# Fitting a nanobody to peroxiredoxin-5

The target is mitochondrial peroxiredoxin-5, or possibly one domain of it. The site is made mostly of loops, with helices and strands contributing the rest.

Target sequence: MLDFWASWCPPCREEAPALAQVYGEYRDLGVGFVGVNLWDNAGDAELFLQEQGHKYPNGIDDGGEIAISYGVRGIPEKFFIDSEGRIVRKFSGPVDAERLRQILDSMLGG

The binder is a 122-residue nanobody, starting from this sequence: QVQLQESGGGLVQAGGSLRLSCAASGSTIRLFASGWYRQAPGKEREFVATINPYGSTNYADSVKGRFTISRDNAKNTVYLQMNSLKPEDTAVYYCAVFASSESDPSILRLYWGQGTQVTVSS

Backbone model:
Amino acid sequence: MLDFWASWCPPCREEAPALAQVYGEYRDLGVGFVGVNLWDNAGDAELFLQEQGHKYPNGIDDGGEIAISYGVRGIPEKFFIDSEGRIVRKFSGPVDAERLRQILDSMLGG
Amino acid sequence: QVQLQESGGGLVQAGGSLRLSCAASGSTIRLFASGWYRQAPGKEREFVATINPYGSTNYADSVKGRFTISRDNAKNTVYLQMNSLKPEDTAVYYCAVFASSESDPSILRLYWGQGTQVTVSS
């Protein structure tokens, strides 16, 4: 799962605990989470990650080029990618833990 | 409805200065990030500068030290001060802002302006 976010984004901040929780539940099932920080300062982004207890990898999208390439039209936005690198689902807006589990379970065949 | 009105473009001699403005209506920009991109003929849209709500700025290497992004929250406007202009800076400059979506306030949507032409003559 790719997670597009910014430290100044209130709905991104609201969903962060659910993302951290579900990552902890699914990390050993072969499910990867990667965050993409956009239009932000690295220091502000780092403080956000420390405050939210994020344990999955995050990178900075300098100039928003990755976001543009993926067709991101807003934040928060999530892209679900299969083992062959294909985008199989896009979810716009904040997600709760139950909804995220449902999406991931469907991708795992379960 | 969020609308962006860019202004301040035009023709300027190399070494000159211009200040671009992007006035936003329909939503406040002070709580979110804003930025400028540019597109020269035959090239892809290129990042120029961003400013986040905490006042932190990022610039493309090609403009660092010459361009300054700022905003005036009372006027709901973002600016790009362009100094020491070069012919290579010739492009259509686009304002981009994040703002609350009218249809879904749980999403911050990225809005783009129509663009303003900047032409730098040698």
């Amino acid at each position: 799962m790719l997670d597009f976010w910014a430290s100044w984004c209130p709905p991104c901040r609201e969903e962060a605990p659910a993302l951290a929780q579900v990552y902890g539940e699914y990390r050993d099932l072969g499910v990867g989470f990667v965050g993409v920080n956009l239009w932000d300062n690295a220091g502000d982004a780092e403080l956000f990650l420390q405050e939210q207890g994020h344990k999955y990898p995050n990178g900075i999208d300098d100039g928003g080029e990755i976001a543009i390439s993926y067709g991101v039209r807003g934040i928060p936005e999530k892209f679900f990618i299969d083992s062959e690198g294909r985008i199989v689902r896009k979810f716009s807006g904040p997600v709760d833990a139950e909804r995220l589990r449902q999406i991931l379970d469907s991708m795992l065949g379960g | 409805q969020v609308q962006l009105q860019e202004s301040g473009g035009g023709l300027v001699q190399a070494g000159g200065s211009l200040r671009l403005s992007c006035a936003a209506s329909g939503s406040t920009i002070r709580l979110f990030a804003s930025g400028w991109y540019r597109q020269a003929p035959g090239k892809e849209r290129e990042f120029v500068a961003t400013i986040n709500p905490y006042g932190s700025t990022n610039y493309a290497d090609s403009v660092k030290g010459r361009f300054t992004i700022s905003r005036d929250n009372a006027k709901n406007t973002v600016y790009l001060q362009m100094n020491s202009l070069k012919p290579e800076d010739t492009a259509v400059y686009y304002c981009a802002v994040f703002a609350s979506s009218e249809s879904d306030p749980s999403i911050l949507r990225l809005y783009w302006g129509q663009g303003t032409q900047v032409t730098v003559s040698s």

The target's site includes the aromatic Trp8 and Trp39, the polar Asp40 and Asn41, a loop stretch from Val72 to Pro76, and Ser92 to Pro94. Numbering runs sequentially along each chain and follows no antibody scheme.

Every structure and binding effect here is a computational prediction, and nothing has been measured. Each step is made on the running best and compared with it. At first that is the starting nanobody, which has no reliable modelled position on the target.

## The nanobody's three CDR loops

What happens with tyrosine in place of the binder's Ala33 and valine in place of Pro53? The design scores about level with the start. CDR1 gains a large ring and CDR2 loses a rigid proline, but the nanobody still finds no definite placement, so there are no contacts to interpret.

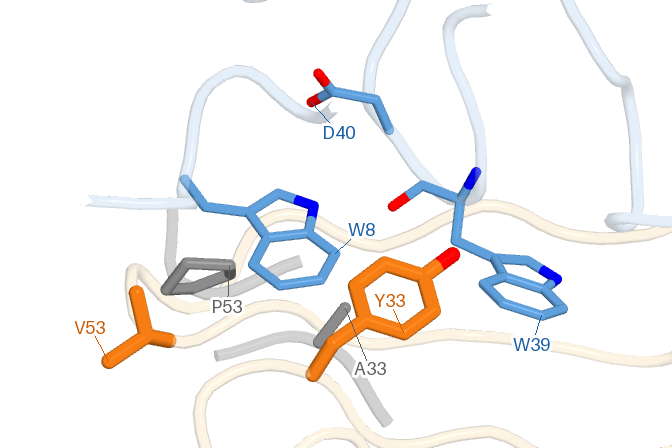
Tyrosine at 33 and valine at 53 are shown with the target's Trp8, Trp39 and Asp40, with old side chains gray, new ones orange and target residues blue. Throughout, dashed lines are the polar contacts of just the one model drawn; only those that persist from model to model count as bonds in the text.

How does the binder fare with arginine in place of Tyr54, tryptophan in place of Phe98 and threonine in place of Leu108? Predicted affinity is essentially unchanged. A positive charge in CDR2, with a larger ring and a smaller, more polar side chain in CDR3, leaves the binding mode unresolved.

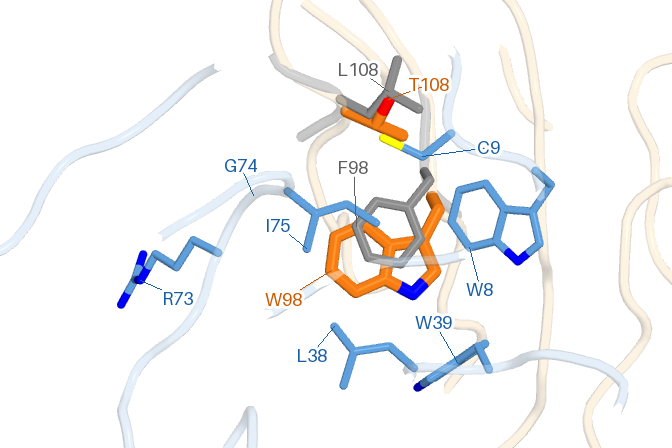
Tryptophan at 98 and threonine at 108 appear with the target's Trp8, Cys9, Trp39 and Ile75.

What about leucine in place of the binder's Ala33, with aspartate in place of Asn52? Again the result is about even. These add hydrophobic bulk to CDR1 and a negative charge to CDR2, and the modelled complex remains uncertain.

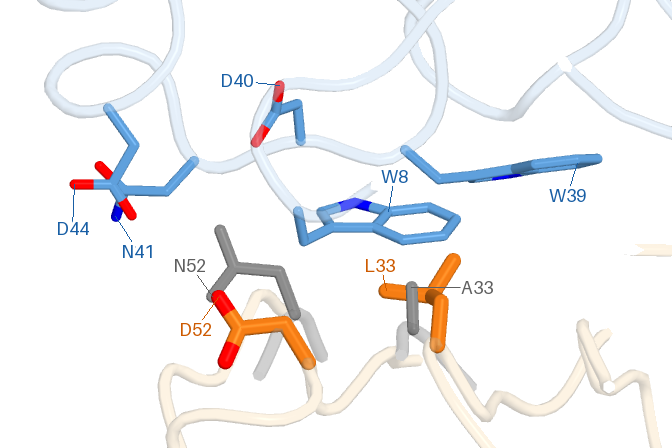
Aspartate at 52 and leucine at 33 are drawn with the target's Trp8, Trp39, Asp40 and Asn41.

Does valine in place of Ala96, with serine in place of Ile107, make a difference? The design scores much as the start does. One position in the binder's CDR3 grows while the other shrinks and turns polar, without yielding a dependable placement.

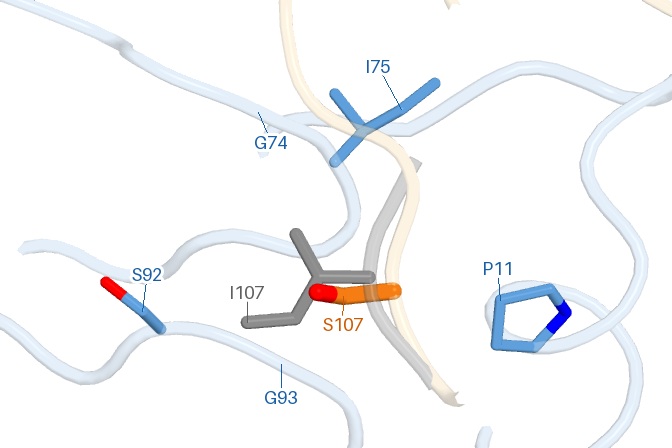
Serine at 107 is shown with the target's Gly74, Ile75, Ser92 and Gly93.

## Around the target's Trp8 and Trp39

What follows from proline in place of the binder's Ala33 and glycine in place of Tyr54? Predicted affinity hardly moves, although contacts can now be read. Pro33 in CDR1 rests against the target's Trp8 and Trp39, whose flat rings suit a compact nonpolar partner. Gly54 in CDR2 makes no lasting contact.

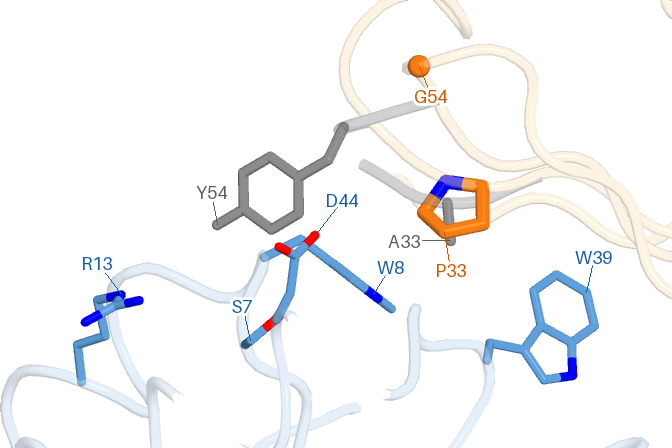
Proline at 33 and glycine at 54 appear with the target's Trp8, Arg13 and Trp39.

And phenylalanine in place of the binder's Asn52, together with leucine in place of Ile107? This pair scores below the start. CDR2 trades a small amide for a ring, and a CDR3 side chain branches differently. Neither design is reliably placed, so contacts cannot explain the drop.

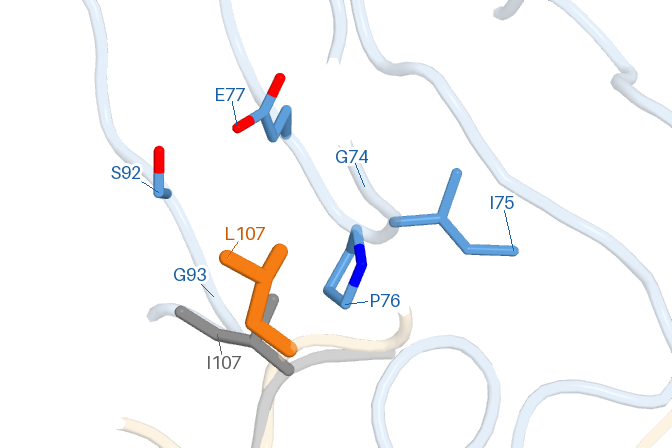
Leucine at 107 is drawn with the target's Gly74, Ile75, Ser92 and Gly93.

What if proline in place of the binder's Ala33 comes with threonine in place of Asn52? The design is roughly tied with the start. Pro33 again lies against the target's Trp8 and Trp39, while Thr52 only grazes Trp39, Asp40 and Asn41 there. A readable interface need not bring higher predicted affinity.

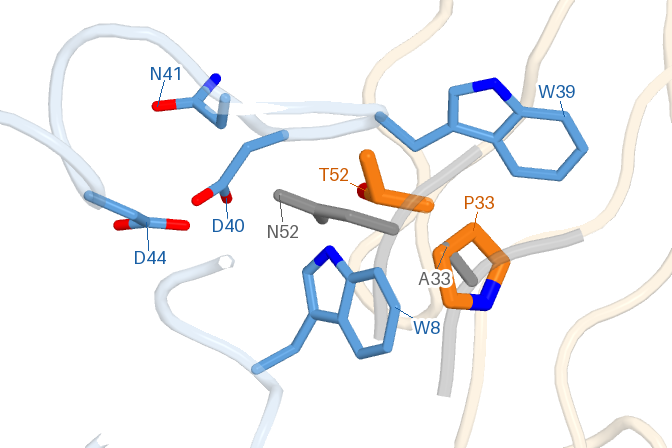
Threonine at 52 and proline at 33 are shown with the target's Trp8, Trp39, Asp40 and Asn41.

How do threonine in place of Ala96 and glutamine in place of Ser106 compare? Predicted affinity stays about the same. In the binder's CDR3, Thr96 meets the target's Trp39 and Gln106 meets its Pro94. None of the substitutions so far is carried forward.

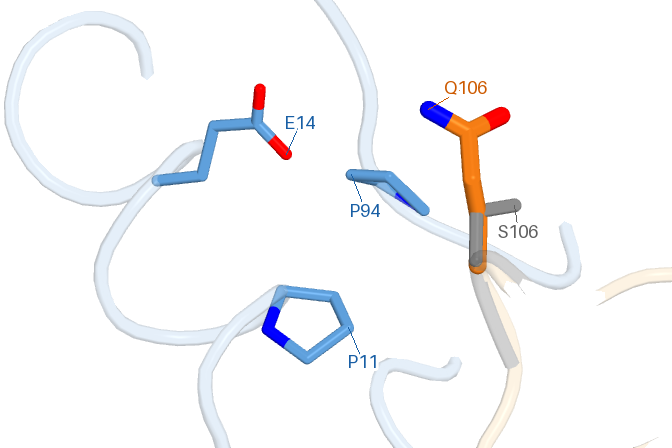
Glutamine at 106 appears with the target's Pro11, Glu14 and Pro94.

## CDR3 and its neighbours

What comes of tyrosine in place of both Phe32 and Phe98 in the binder, plus arginine in place of Pro105? The design scores above the start and becomes the running best, carrying all three forward.

The nanobody now has a defined position. Its Tyr32 in CDR1 lies against the target's Trp8 and Pro10, while its Tyr98 in CDR3 nestles among the target's Trp8, Leu38, Trp39, Gly74 and Ile75. Tyrosine keeps a ring for this largely nonpolar surface and adds a polar tip. The binder's Arg105 merely brushes the target's Pro11, though removing proline may also free the loop. This step cannot separate the three effects.

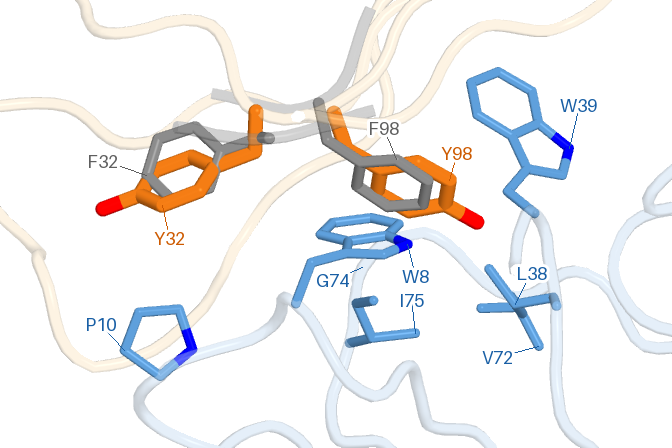
The tyrosines at 98 and 32 are drawn with the target's Trp8, Pro10, Leu38, Trp39 and Ile75.

What does asparagine in place of the binder's Tyr98 do, alongside threonine in place of Ser106? Predicted affinity is far lower. Tyr98 had reached both target tryptophans and Ser106 had touched the target's Pro94, but now the whole placement is uncertain. A short amide is plausibly a poor stand-in for the ring, although the threonine may contribute.

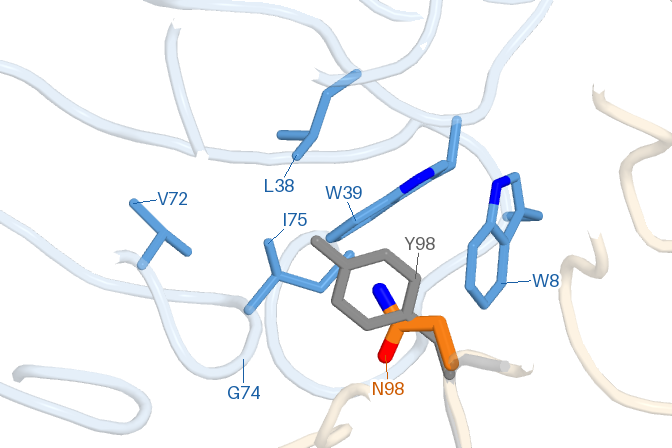
Asparagine at 98 is shown with the target's Trp8, Leu38, Trp39 and Ile75.

How about asparagine in place of the binder's Pro53 and tyrosine in place of Leu108? The design scores below the running best and has no settled position. Pro53 had rested on the target's Trp8. Leu108 had packed against the target's Trp8 and Cys9, with a backbone hydrogen bond to its Ile75. A tyrosine may be too bulky beside that close backbone pairing, or CDR2 may miss its proline.

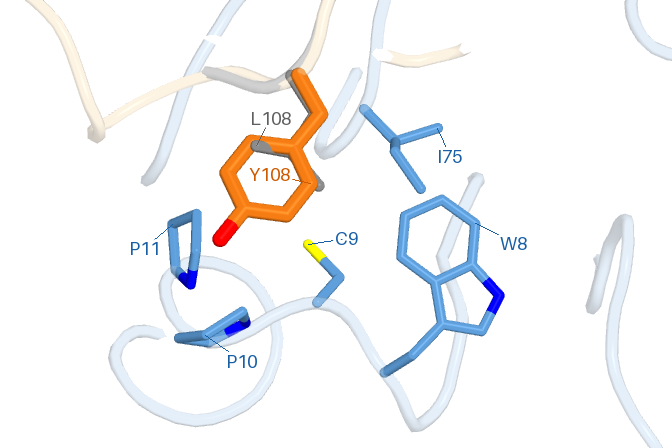
Tyrosine at 108 appears with the target's Trp8, Cys9, Pro11 and Ile75.

What happens with aspartate in place of the binder's Thr28, phenylalanine in place of Tyr98 and proline in place of Arg105? Predicted affinity comes out lower. Position 28 in CDR1 stays off the target, Phe98 keeps the tyrosine's packing partners, and Pro105 gives up the light touch on the target's Pro11.

Elsewhere, the binder's Tyr37, Ile107 and Trp112 lose their packing on the target's Gly63, Ile75 and Ile68, respectively. That suggests a shift in how the nanobody sits, which cannot be pinned on one substitution.

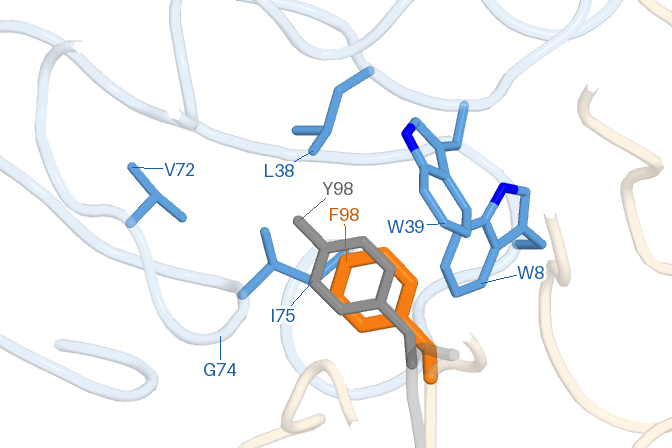
Phenylalanine at 98 is drawn with the target's Trp8, Leu38, Trp39 and Ile75.

What about tryptophan in place of both Ser34 and Arg109 in the binder? This scores above the running best, and both are kept. In CDR3, Arg109 had only skimmed the target's Arg73 and Gly74, whereas Trp109 packs against that arginine. An aromatic ring is a natural partner for arginine, and the swap removes a pairing of like charges. Trp34 in CDR1 touches the target's Trp39 as lightly as serine did.

The binder also gains a hydrogen bond from Ser56 to the target's Asn41, and packing from Leu108 to the target's Pro11. Its Ala96 and Ile107 lose contact with the target's Trp39 and Ile75, respectively. Position 109 offers the clearer explanation, but is not tested alone.

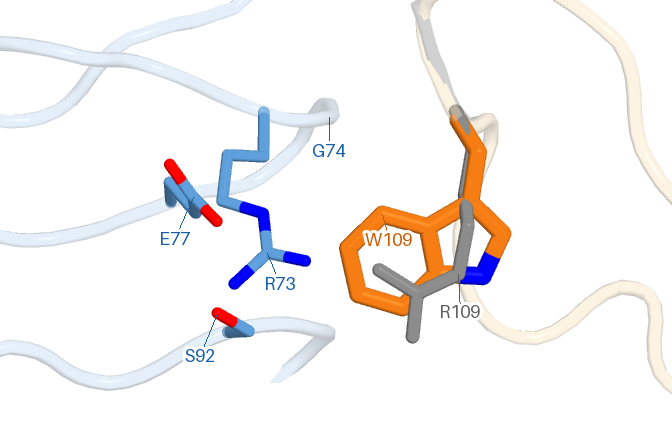
Tryptophan at 109 is shown with the target's Arg73, Gly74, Glu77 and Ser92.

Where do lysine in place of the binder's Tyr32 and asparagine in place of Tyr98 leave the design? It scores far below the running best. Lys32 keeps the target's Trp8 but loses Pro10. Asn98 still reaches both target tryptophans but lets go of Leu38, Gly74 and Ile75. The binder's Ser56 and Asn58 also lose their hydrogen bonds to the target's Asn41 and Asp40 backbone. Both steps containing Asn98 bring large drops, which suggests that this position needs a ring to span the patch.

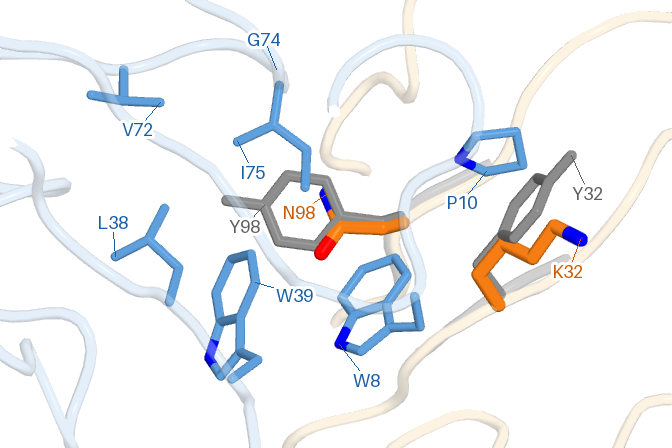
Asparagine at 98 and lysine at 32 appear with the target's Trp8, Pro10, Leu38, Trp39 and Ile75.

## CDR1 and CDR2 beside the target's Trp39 loop

What is the effect of glycine in place of the binder's Thr28 and threonine in place of Asn52? Predicted affinity is higher, and this becomes the running best. Asn52 had packed against the target's Trp8, and Thr52 reaches its Asp40 as well. Threonine's methyl and hydroxyl plausibly suit this border between aromatic and polar surface. The binder's Ala96 regains the target's Trp39, while its Ile107 leaves the target's Gly74.

Gly28 makes no steady contact, so any contribution is probably indirect. Thr52 also appeared earlier without a gain, so its value may depend on the surrounding sequence.

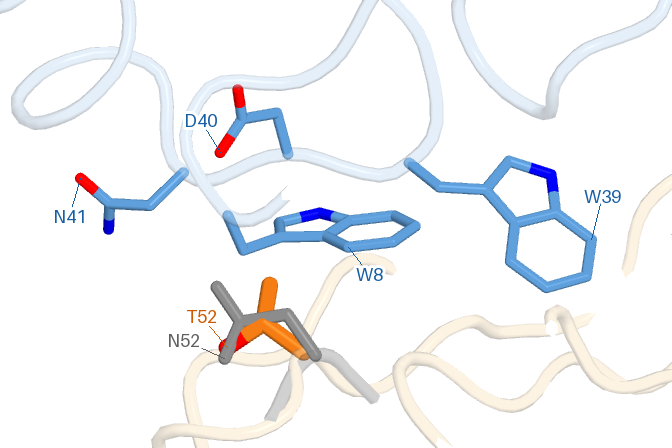
Threonine at 52 is drawn with the target's Trp8, Trp39, Asp40 and Asn41.

How do serine in place of the binder's Gly35 and leucine in place of Pro53 fare? The design scores below the running best. Ser35 packs on the target's Trp39, which glycine scarcely reached, but Leu53 has only a faint hold on the target's Trp8, where proline sat closely.

In CDR2, Thr52 and Asn58 lose the target's Asp40, and Ser56 switches its hydrogen bond from the target's Asn41 to Asp44. The binder's Ile107 regains the target's Gly74. The proline may have been holding CDR2 in shape, though the serine could also shift the fit.

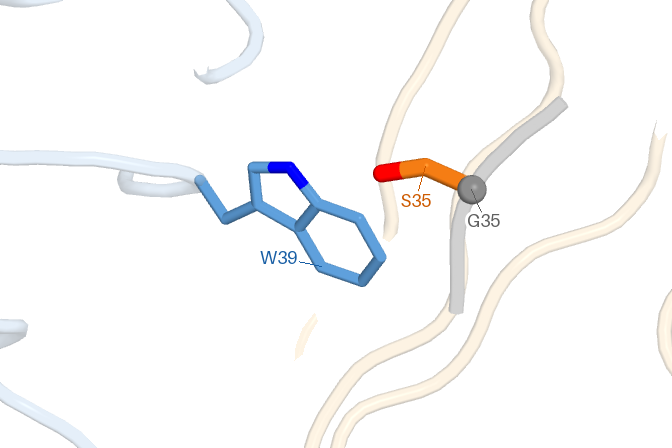
Serine at 35 is shown with the target's Trp39.

What results from proline in place of the binder's Ala33, serine in place of Trp34 and arginine in place of Trp109? Predicted affinity is much lower. Positions 33 and 34 keep their contacts, but Arg109 only skims the target's Arg73 and Gly74.

The binder's Thr52, Asn58 and Leu110 lose the target's Trp8, Asp40 and Trp39, respectively. New packing from its Tyr37 and Ile107 does not compensate. The drop fits the value of the tryptophan pair, although Pro33 may share responsibility.

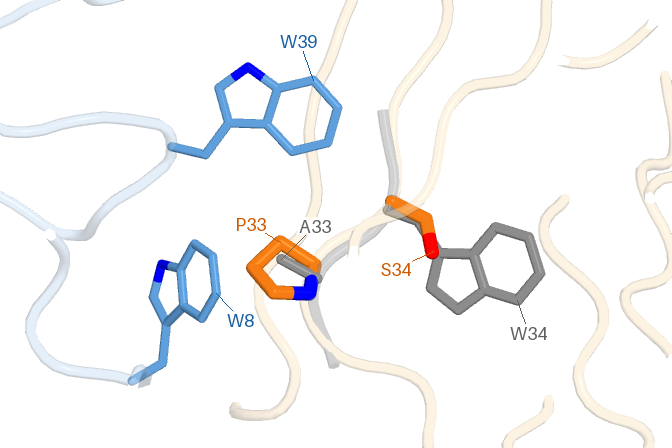
Proline at 33 and serine at 34 appear with the target's Trp8 and Trp39.

## What this target wants

The best design overall carries Gly28, Tyr32, Trp34, Thr52, Tyr98, Arg105 and Trp109. It scores far above the start, and its predicted interface is moderately confident.

Its sequence is: QVQLQESGGGLVQAGGSLRLSCAASGSGIRLYAWGWYRQAPGKEREFVATITPYGSTNYADSVKGRFTISRDNAKNTVYLQMNSLKPEDTAVYYCAVYASSESDRSILWLYWGQGTQVTVSS

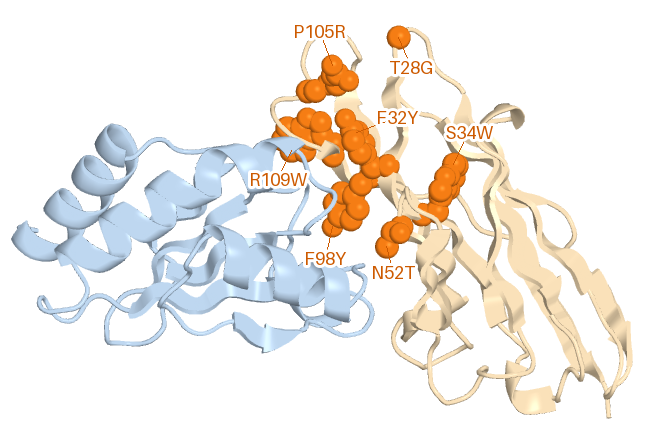
The whole final complex shows the target in pale blue, the binder in pale orange and the side chains that differ from the start as orange spheres.

The predictions favor covering the target's Trp8 and Trp39 with rings and compact side chains. The binder's Tyr98 spans both and reaches the target's Ile75, while its Tyr32 covers the target's Trp8 and Pro10. Ala33 and Pro53 fill in around them. From the framework, Tyr37 hydrogen-bonds to the target's Trp39 and Gly63 backbone, and Trp112 rests on the target's Ile68.

They also favor close backbone pairing in CDR3, where Leu108 and Leu110 hydrogen-bond to the target's Ile75 and Arg73, with an aromatic residue at 109 against that arginine. In CDR2, the small polar Thr52, Ser56 and Asn58 suit the target's Asp40 and Asn41.

The predictions argue against a short polar residue at binder position 98, a positive charge at 32 or 109, a bulky ring at 108, and asparagine or leucine in place of Pro53. Each was tested alongside other substitutions, so these cautions remain inferences.